# Shaping an antibody against a phage DUF7417 protein

The target is a DUF7417 domain-containing protein from an unclassified Caudoviricetes phage, possibly just one domain of it. Its site is mostly helical, with a few loop residues.

Target sequence: MSDVVDKIIAFENDELGDDETIALFQELIDSGQVWHMQGAYGRSAVRLANAGLCTLPEPYRAVSVAARG

Starting antibody Fv: VH: QVQLKQSDAELVKPGASVKISCKASGYTDTFNYVHWVKQKPEQGLDWIGYIFSDASLTKYNEKFKDKVTLTADKSSSTASMHLNSLTSEDSAVYFCKRFDGGQLYWGQGTTLTVSS VL: DILMTQSHKFMSTSVGDRVSITCKASQDVDFFLAWYQQKPGRSPKVLIYSANIRQTGVPDRFTGSGSGTDFTLTISNVQSEDLTDYFCQQHDEEPLTFGVGTKLELK

Co-folded model of the target and the binder:
């Protein structure tokens, strides 16, 4: 059973704490998967990166500039 | 490099069932969605659904939920699509699609022909 | 369901030209839009994802632009191998949906 899947389910049920949410999104960003999931995930990743809570690797920084806040 | 190898073309009779498989090799991610897509001649693509590569989560396009069952076996790196109660409307090319290492990969497609 | 409309089913061009293929979504899909190329008898090949990010290995003559509802794939310096089919696809909301395609033909 994937720990990431459990976190995704908890996130969608509003059951994930702030630190765990940041960790989930950093993991999805690091794999690049976040940009190929439902759009809400990509938007959240950009918001967290703009807030300084997550880090986008190159070359994905251009996506954060284009996103709507 | 990731490669997705799908099972061979199938010619089947109406009312039968079929399994189409998609075997991944060379992948580097431990977590992934395997998507399935249907393409009929001269038409666009229809998204069927996805399954996590470890089979922990499955989601279906509502229009296919009674036709299709998705399975996955992590130990063999194989995702499979089972189609039941076949009719001529199921004749199509079926593709698997997977993300890995920042790239999107498609299988070669499996042609299903349902003919009496 | 989000309808993806490619207004031209066929477009004529010449080798060396610049051509733009358009795609319109029935609702705002942000930047969650991909472009695919498909040759007859072959699987789709992703060219562009996230509206404007080129897939690794795709020539830089392919450029994606747009956001929201209006998207464009531009092919500069068209080559003979580019004379094939192109689809857009949104993944903002499920079910994922595709345009019916635009076939690029020799003028």

Numbering runs sequentially along each chain rather than following an antibody scheme. All structures and binding outcomes here are computed, and none has been measured. Each mutant is compared with the parent, the best design so far.

## The heavy chain's first loop

Q: Heavy-chain Phe31 rests against target Val4, Val5, Ile8 and Gln33. What does Phe31Val do?

A: It is predicted to boost binding and becomes the parent. Valine touches target Asp3 and Val5, while heavy-chain Asn32 gains a hydrogen bond to target Gln33. The smaller side chain may let the loop settle more comfortably.

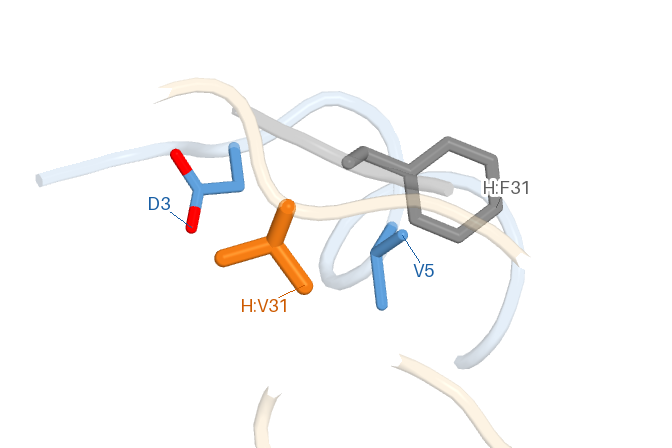
Heavy-chain Phe31Val near target Asp3 and Val5, with the old binder overlaid on the new pose, the old side chain gray, the new one orange and target residues blue. Only one of the repeated predictions is pictured each time, with dashes for its possible hydrogen bonds; the text follows the consensus of the predictions, so the two can differ.

## Around target Trp35 and Gly39

Q: Light-chain Phe31 contacts target Trp35 and Tyr60, Ser50 hydrogen-bonds to Tyr60, and His91 lies against His36 while bonding to the backbone of Trp35, Met37 and Gly39. How does Phe31Tyr/Ser50Asp/His91Phe fare?

A: The modelled interaction gets far weaker, with no reliable pose. Phenylalanine cannot make histidine's side-chain hydrogen bonds, though any of the edits could be responsible.

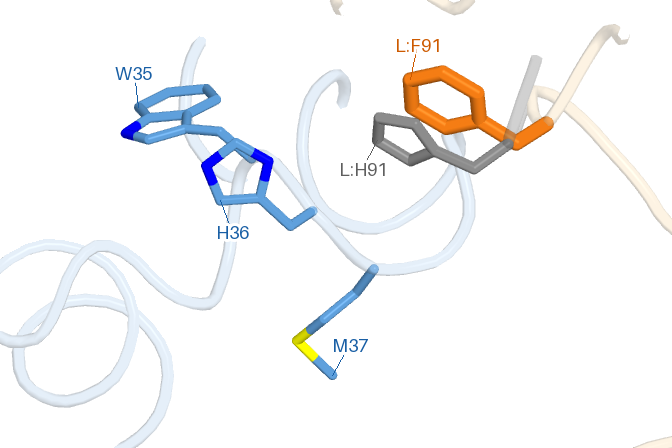
Light-chain His91Phe beside target Trp35, His36 and Met37.

Q: Next to light-chain His91, Asp92 forms a salt bridge with target Arg43. What about His91Asn/Asp92Ser?

A: This is predicted to diminish binding sharply. Asn91 keeps the bonds to target Trp35 and Gly39 but loses Met37 and His36. Ser92 hydrogen-bonds to Arg43, but the salt bridges from both light-chain Asp92 and Asp30 disappear, a plausible cost.

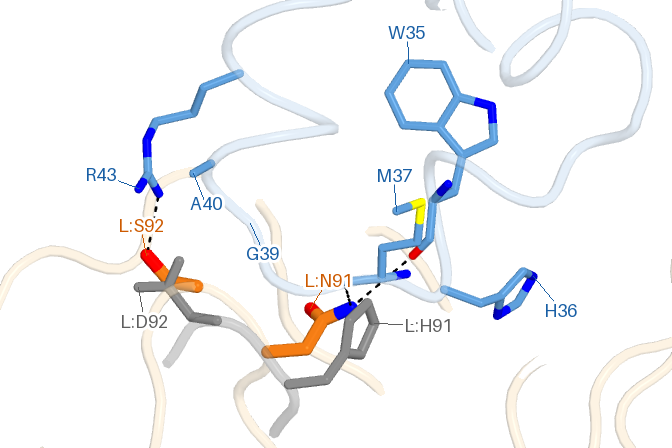
Light-chain His91Asn/Asp92Ser with target Trp35, Met37, Gly39 and Arg43.

Q: Light-chain Ser50 touches and hydrogen-bonds to target Tyr60. What happens with Ser50Glu?

A: The modelled interaction weakens. Glutamate leaves Tyr60 for target Trp35, which light-chain Phe31 no longer touches. A long, charged side chain probably crowds this aromatic patch.

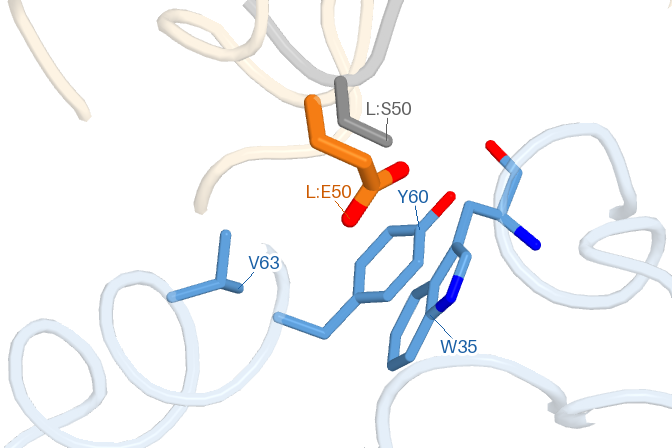
Light-chain Ser50Glu among target Trp35, Tyr60 and Val63.

## Across both chains

Q: Heavy-chain Val31 touches target Asp3 and Val5, light-chain Asp92 pairs with Arg43, and light-chain Glu94 grazes Gln38. What follows from heavy-chain Val31Phe with light-chain Asp92Asn/Glu94Asp?

A: Predicted binding falls steeply, and no dependable pose emerges. Undoing the earlier gain and removing the charge facing target Arg43 may both contribute.

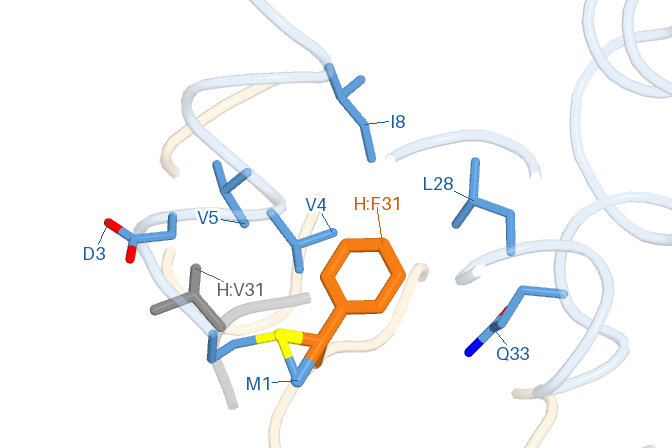
Heavy-chain Val31Phe near target Val4, Val5, Ile8 and Gln33.

Q: Light-chain Phe32 lies over target Gly39, Gly42 and Arg43, while Glu94 only brushes Gln38. How does Phe32Tyr/Glu94Tyr do?

A: It is predicted to diminish binding. Tyr32 adds hydrogen bonds to the target backbone at Gly39 and Arg43, and Tyr94 settles against Gln38. However, light-chain Asp30 loses target Arg43 and light-chain Ser50 loses Tyr60, so the new contacts may displace more useful ones.

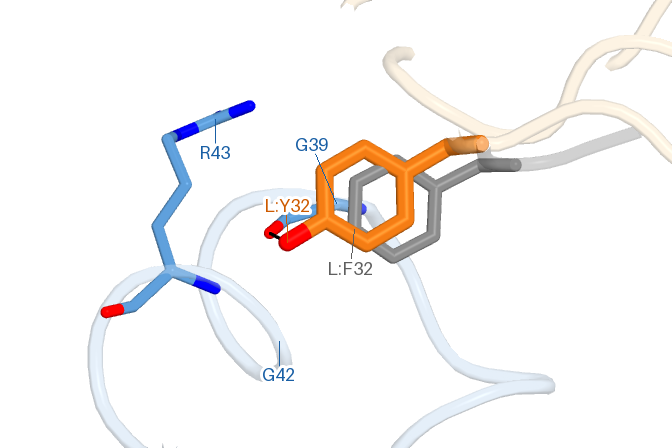
Light-chain Phe32Tyr against target Gly39, Gly42 and Arg43.

Q: Heavy-chain Leu57 touches target Ile9, and light-chain Phe31 touches Trp35 and Tyr60. What of heavy-chain Leu57Lys with light-chain Phe31Met?

A: Predicted binding is about unchanged, so the parent stays. Lysine keeps target Ile9 and adds a salt bridge to Glu12, while methionine trades the aromatic contacts for Ala67. A gain and a loss may cancel.

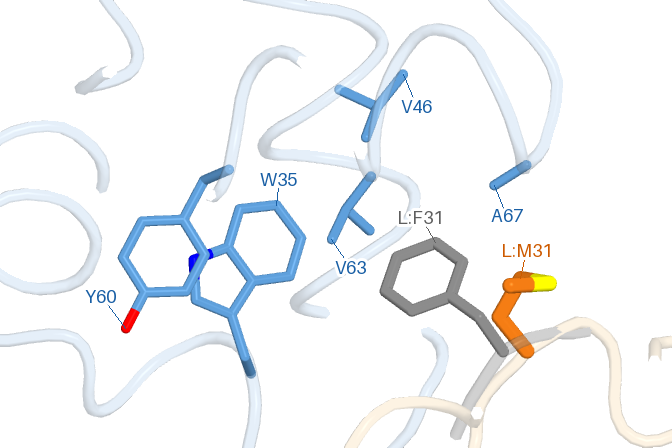
Light-chain Phe31Met with target Trp35, Tyr60 and Ala67.

## The heavy chain's second and third loops

Q: Heavy-chain Ser56 skims target Val5 and Ile9, and Gly102 skims Ser31. What comes of Ser56Tyr/Gly102Arg?

A: The modelled interaction gets weaker. Tyrosine leans on Val5 and Ile9, arginine finds no lasting partner, and light-chain Tyr49 loses target Trp35. Replacing a flexible glycine could strain the loop, though neither edit is tested alone.

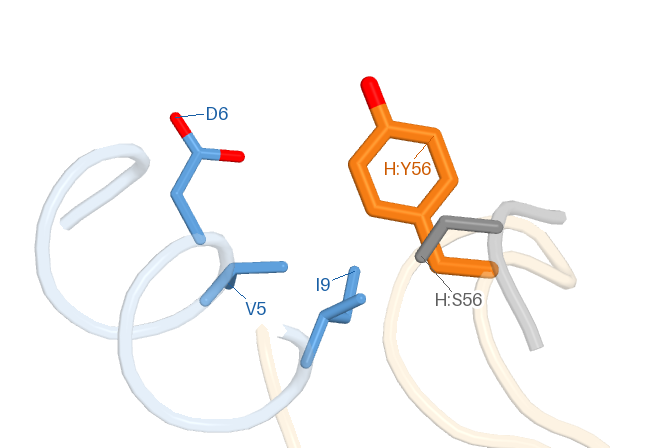
Heavy-chain Ser56Tyr near target Val5, Asp6 and Ile9.

## The backbone around target Met37

Q: Light-chain His91 hydrogen-bonds to the backbone of target Trp35 and Met37 and touches His36. What does His91Thr do alone?

A: It is predicted to diminish binding greatly. Threonine retains only the backbone-to-backbone bond with target Gly39. It is probably too short to reach the other backbone partners.

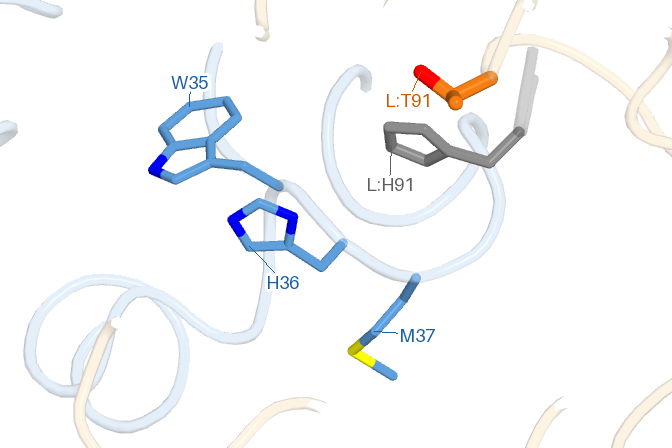
Light-chain His91Thr beside target Trp35, His36 and Met37.

## The nonpolar contacts

Q: Heavy-chain Phe52 covers target Val5 and Ile9, and light-chain Phe32 covers Gly39, Gly42 and Arg43. How does heavy-chain Phe52Val with light-chain Phe32Tyr fare?

A: Modelled binding weakens. Valine loses target Ile9, while tyrosine again bonds to the backbone but stops packing against Arg43. Both mutants carrying Tyr32 fall behind, casting suspicion on its hydroxyl without isolating it.

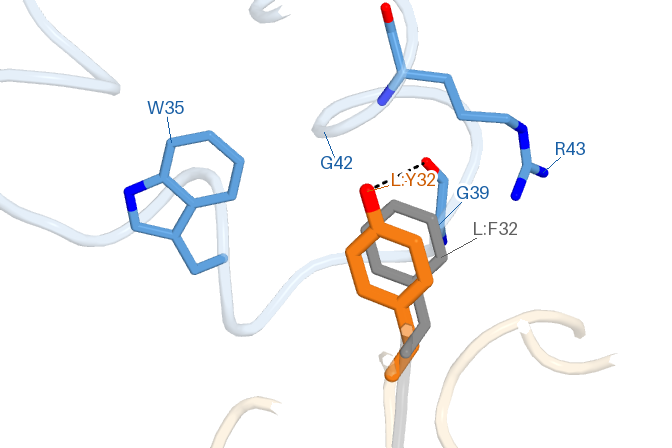
Light-chain Phe32Tyr with target Trp35, Gly39, Gly42 and Arg43.

Q: Heavy-chain Tyr33 contacts target Met37, and light-chain Ile53 contacts Pro59 and Tyr60. What about heavy-chain Tyr33Ser with light-chain Ile53Val?

A: The pair is predicted to diminish binding. Serine has no stable contact, and valine hardly reaches target Tyr60. Both probably leave nonpolar surface uncovered.

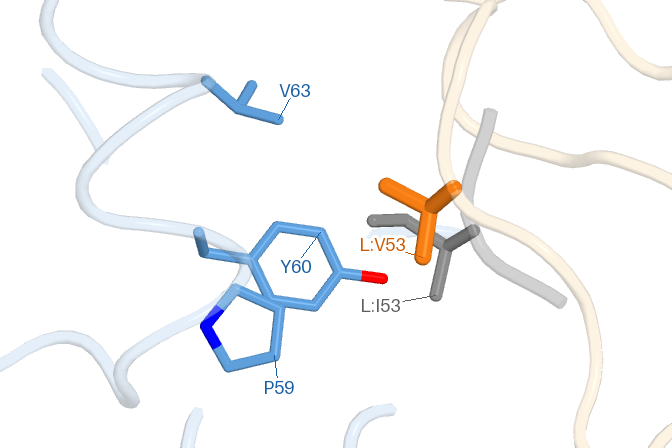
Light-chain Ile53Val near target Pro59, Tyr60 and Val63.

## The rim near target Gln38

Q: Heavy-chain Asp29 has no consistent target contact, and light-chain Glu94 grazes target Gln38. What happens with heavy-chain Asp29Phe and light-chain Glu94Tyr?

A: The modelled interaction gets stronger, making this the parent. Tyr94 lies against Gln38, Phe29 still has no steady partner, and heavy-chain Val31 picks up target Ser2. The tyrosine's broad ring may help, but it also appeared in a weaker mutant, and Phe29 could act indirectly.

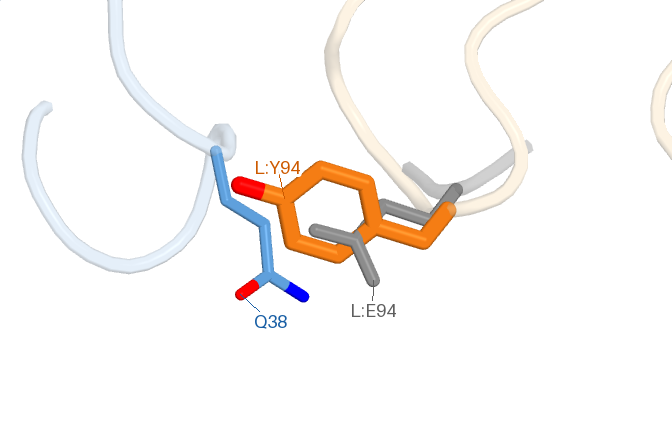
Light-chain Glu94Tyr beside target Gln38.

## From target Trp35 to Arg43

Q: Light-chain Phe31 touches target Trp35, His91 bonds to the Met37 backbone, and Asp92 pairs with Arg43. How does Phe31Trp/His91Ile/Asp92Tyr do?

A: Predicted binding drops drastically, leaving no trustworthy pose. The edits add bulk while removing a hydrogen-bonding side chain and a charge, and their effects cannot be separated.

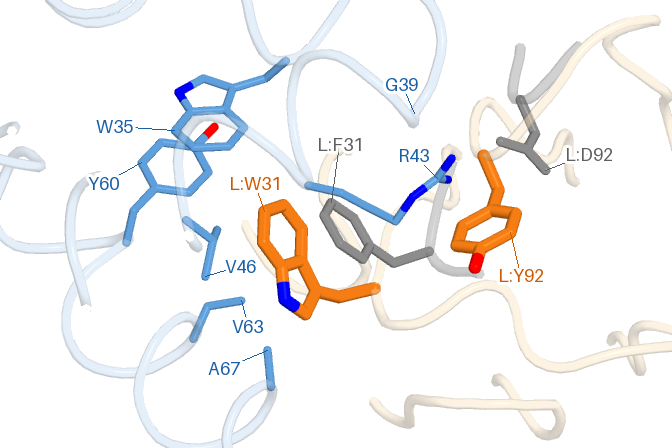
Light-chain Phe31Trp/Asp92Tyr with target Trp35, Gly39, Arg43 and Tyr60.

## The target's first helix and its neighbors

Q: Heavy-chain Leu57 rests on target Ile9. What does Leu57Tyr change?

A: Modelled binding holds roughly level, and the parent remains. Tyrosine scarcely touches Ile9, suggesting that close packing here matters little.

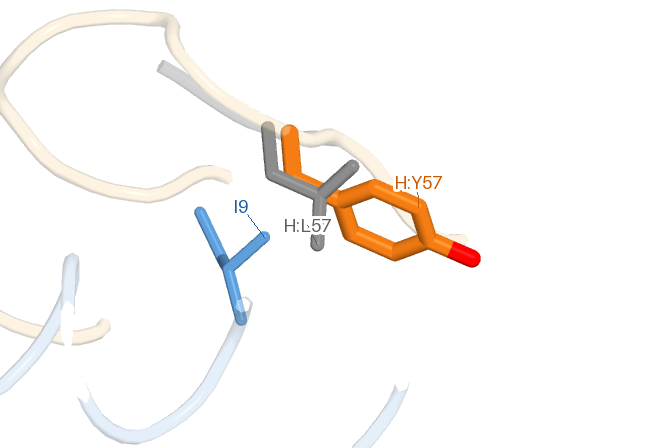
Heavy-chain Leu57Tyr beside target Ile9.

Q: Heavy-chain Val31 touches target Ser2 and Val5, heavy-chain Tyr33 touches Met37, and light-chain Asp28 has no regular partner. What of heavy-chain Val31His/Tyr33Met with light-chain Asp28His?

A: The modelled interaction gets weaker. His31 shifts to target Val4, Met33 only grazes Gln33 and Met37, and His28 brushes Ala66 and Arg68. Heavy-chain Phe52 and Leu57 both lose target Ile9, suggesting a less favorable seating on the helix.

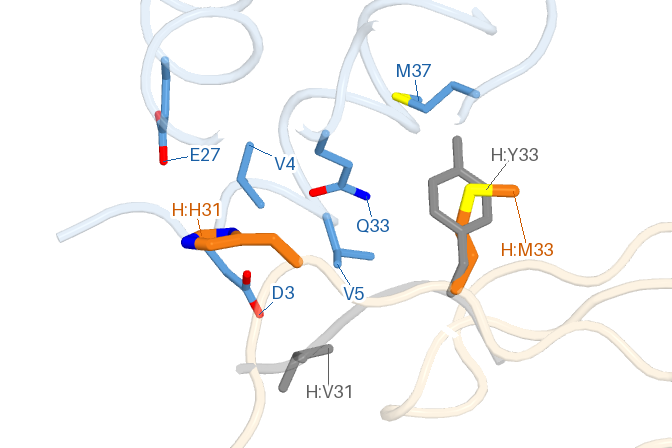
Heavy-chain Val31His/Tyr33Met near target Val4, Val5, Gln33 and Met37, with the old binder overlaid on the new pose.

## Around target His36

Q: Heavy-chain Leu57 touches target Ile9, light-chain Tyr49 touches Trp35 and His36, and light-chain His91 touches His36 and bonds to the Met37 and Gly39 backbone. What follows from heavy-chain Leu57Lys with light-chain Tyr49Glu/His91Asn?

A: This is predicted to boost binding and becomes the parent. Lys57 again reaches target Glu12, Glu49 hydrogen-bonds to His36 and Tyr60, and Asn91 bonds to the backbone of Trp35, Met37 and Gly39. Asparagine seems able to replace histidine here, with light-chain Asp92 intact, though no single edit can take the credit.

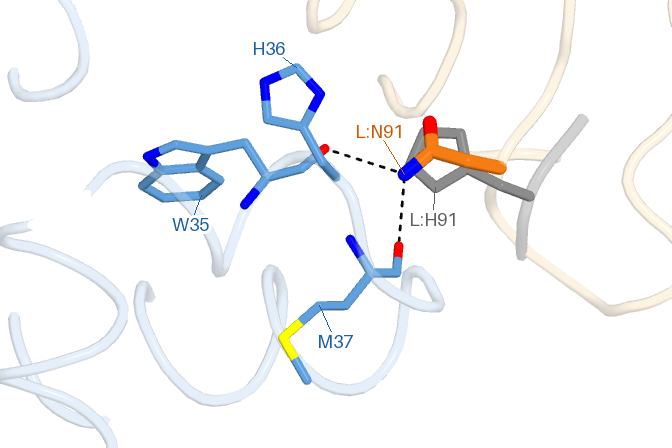
Light-chain His91Asn with target Trp35, His36 and Met37.

## What the target wants

That last mutant is the best overall, with a confidently modelled interface and far stronger predicted binding than the start. It carries heavy-chain Asp29Phe/Phe31Val/Leu57Lys and light-chain Tyr49Glu/His91Asn/Glu94Tyr.

Final design: VH: QVQLKQSDAELVKPGASVKISCKASGYTFTVNYVHWVKQKPEQGLDWIGYIFSDASKTKYNEKFKDKVTLTADKSSSTASMHLNSLTSEDSAVYFCKRFDGGQLYWGQGTTLTVSS VL: DILMTQSHKFMSTSVGDRVSITCKASQDVDFFLAWYQQKPGRSPKVLIESANIRQTGVPDRFTGSGSGTDFTLTISNVQSEDLTDYFCQQNDEYPLTFGVGTKLELK

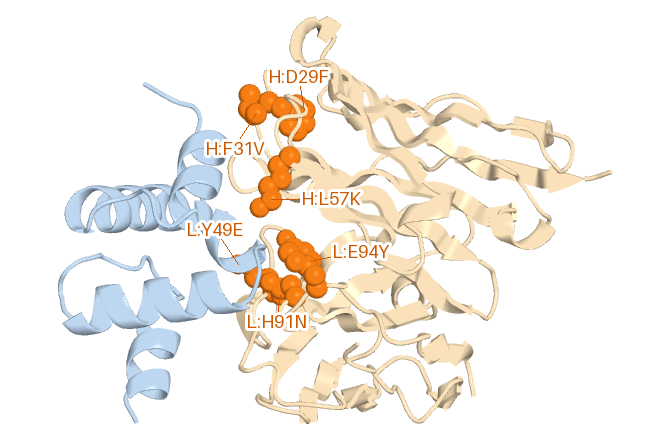
The final complex, with the target pale blue, the binder pale orange and side chains that differ from the start as orange spheres.

On the light chain, the predictions favor a residue at 91 that can hydrogen-bond to the target backbone around Met37, such as histidine or asparagine, and aspartates at 30 and 92 facing target Arg43. Light-chain Phe32 suits the glycine-rich helix face, while Phe31, small Ser50 and Ile53 cover the target's Trp35 and Tyr60 patch. Light-chain Glu49 and Tyr94 are favored in combination with other edits.

On the heavy chain, they favor compact valine at 31 and aromatic rings at 33 and 52 against target Met37, Val5 and Ile9. Position 57 is tolerant, with lysine able to reach target Glu12.

The models argue against threonine at light-chain 91 and glutamate at light-chain 50. Less certainly, since these edits came in groups, they discourage nonpolar residues at light-chain 91, neutralizing light-chain Asp92, adding a hydroxyl to light-chain Phe32 and shrinking the heavy-chain rings at 33 and 52.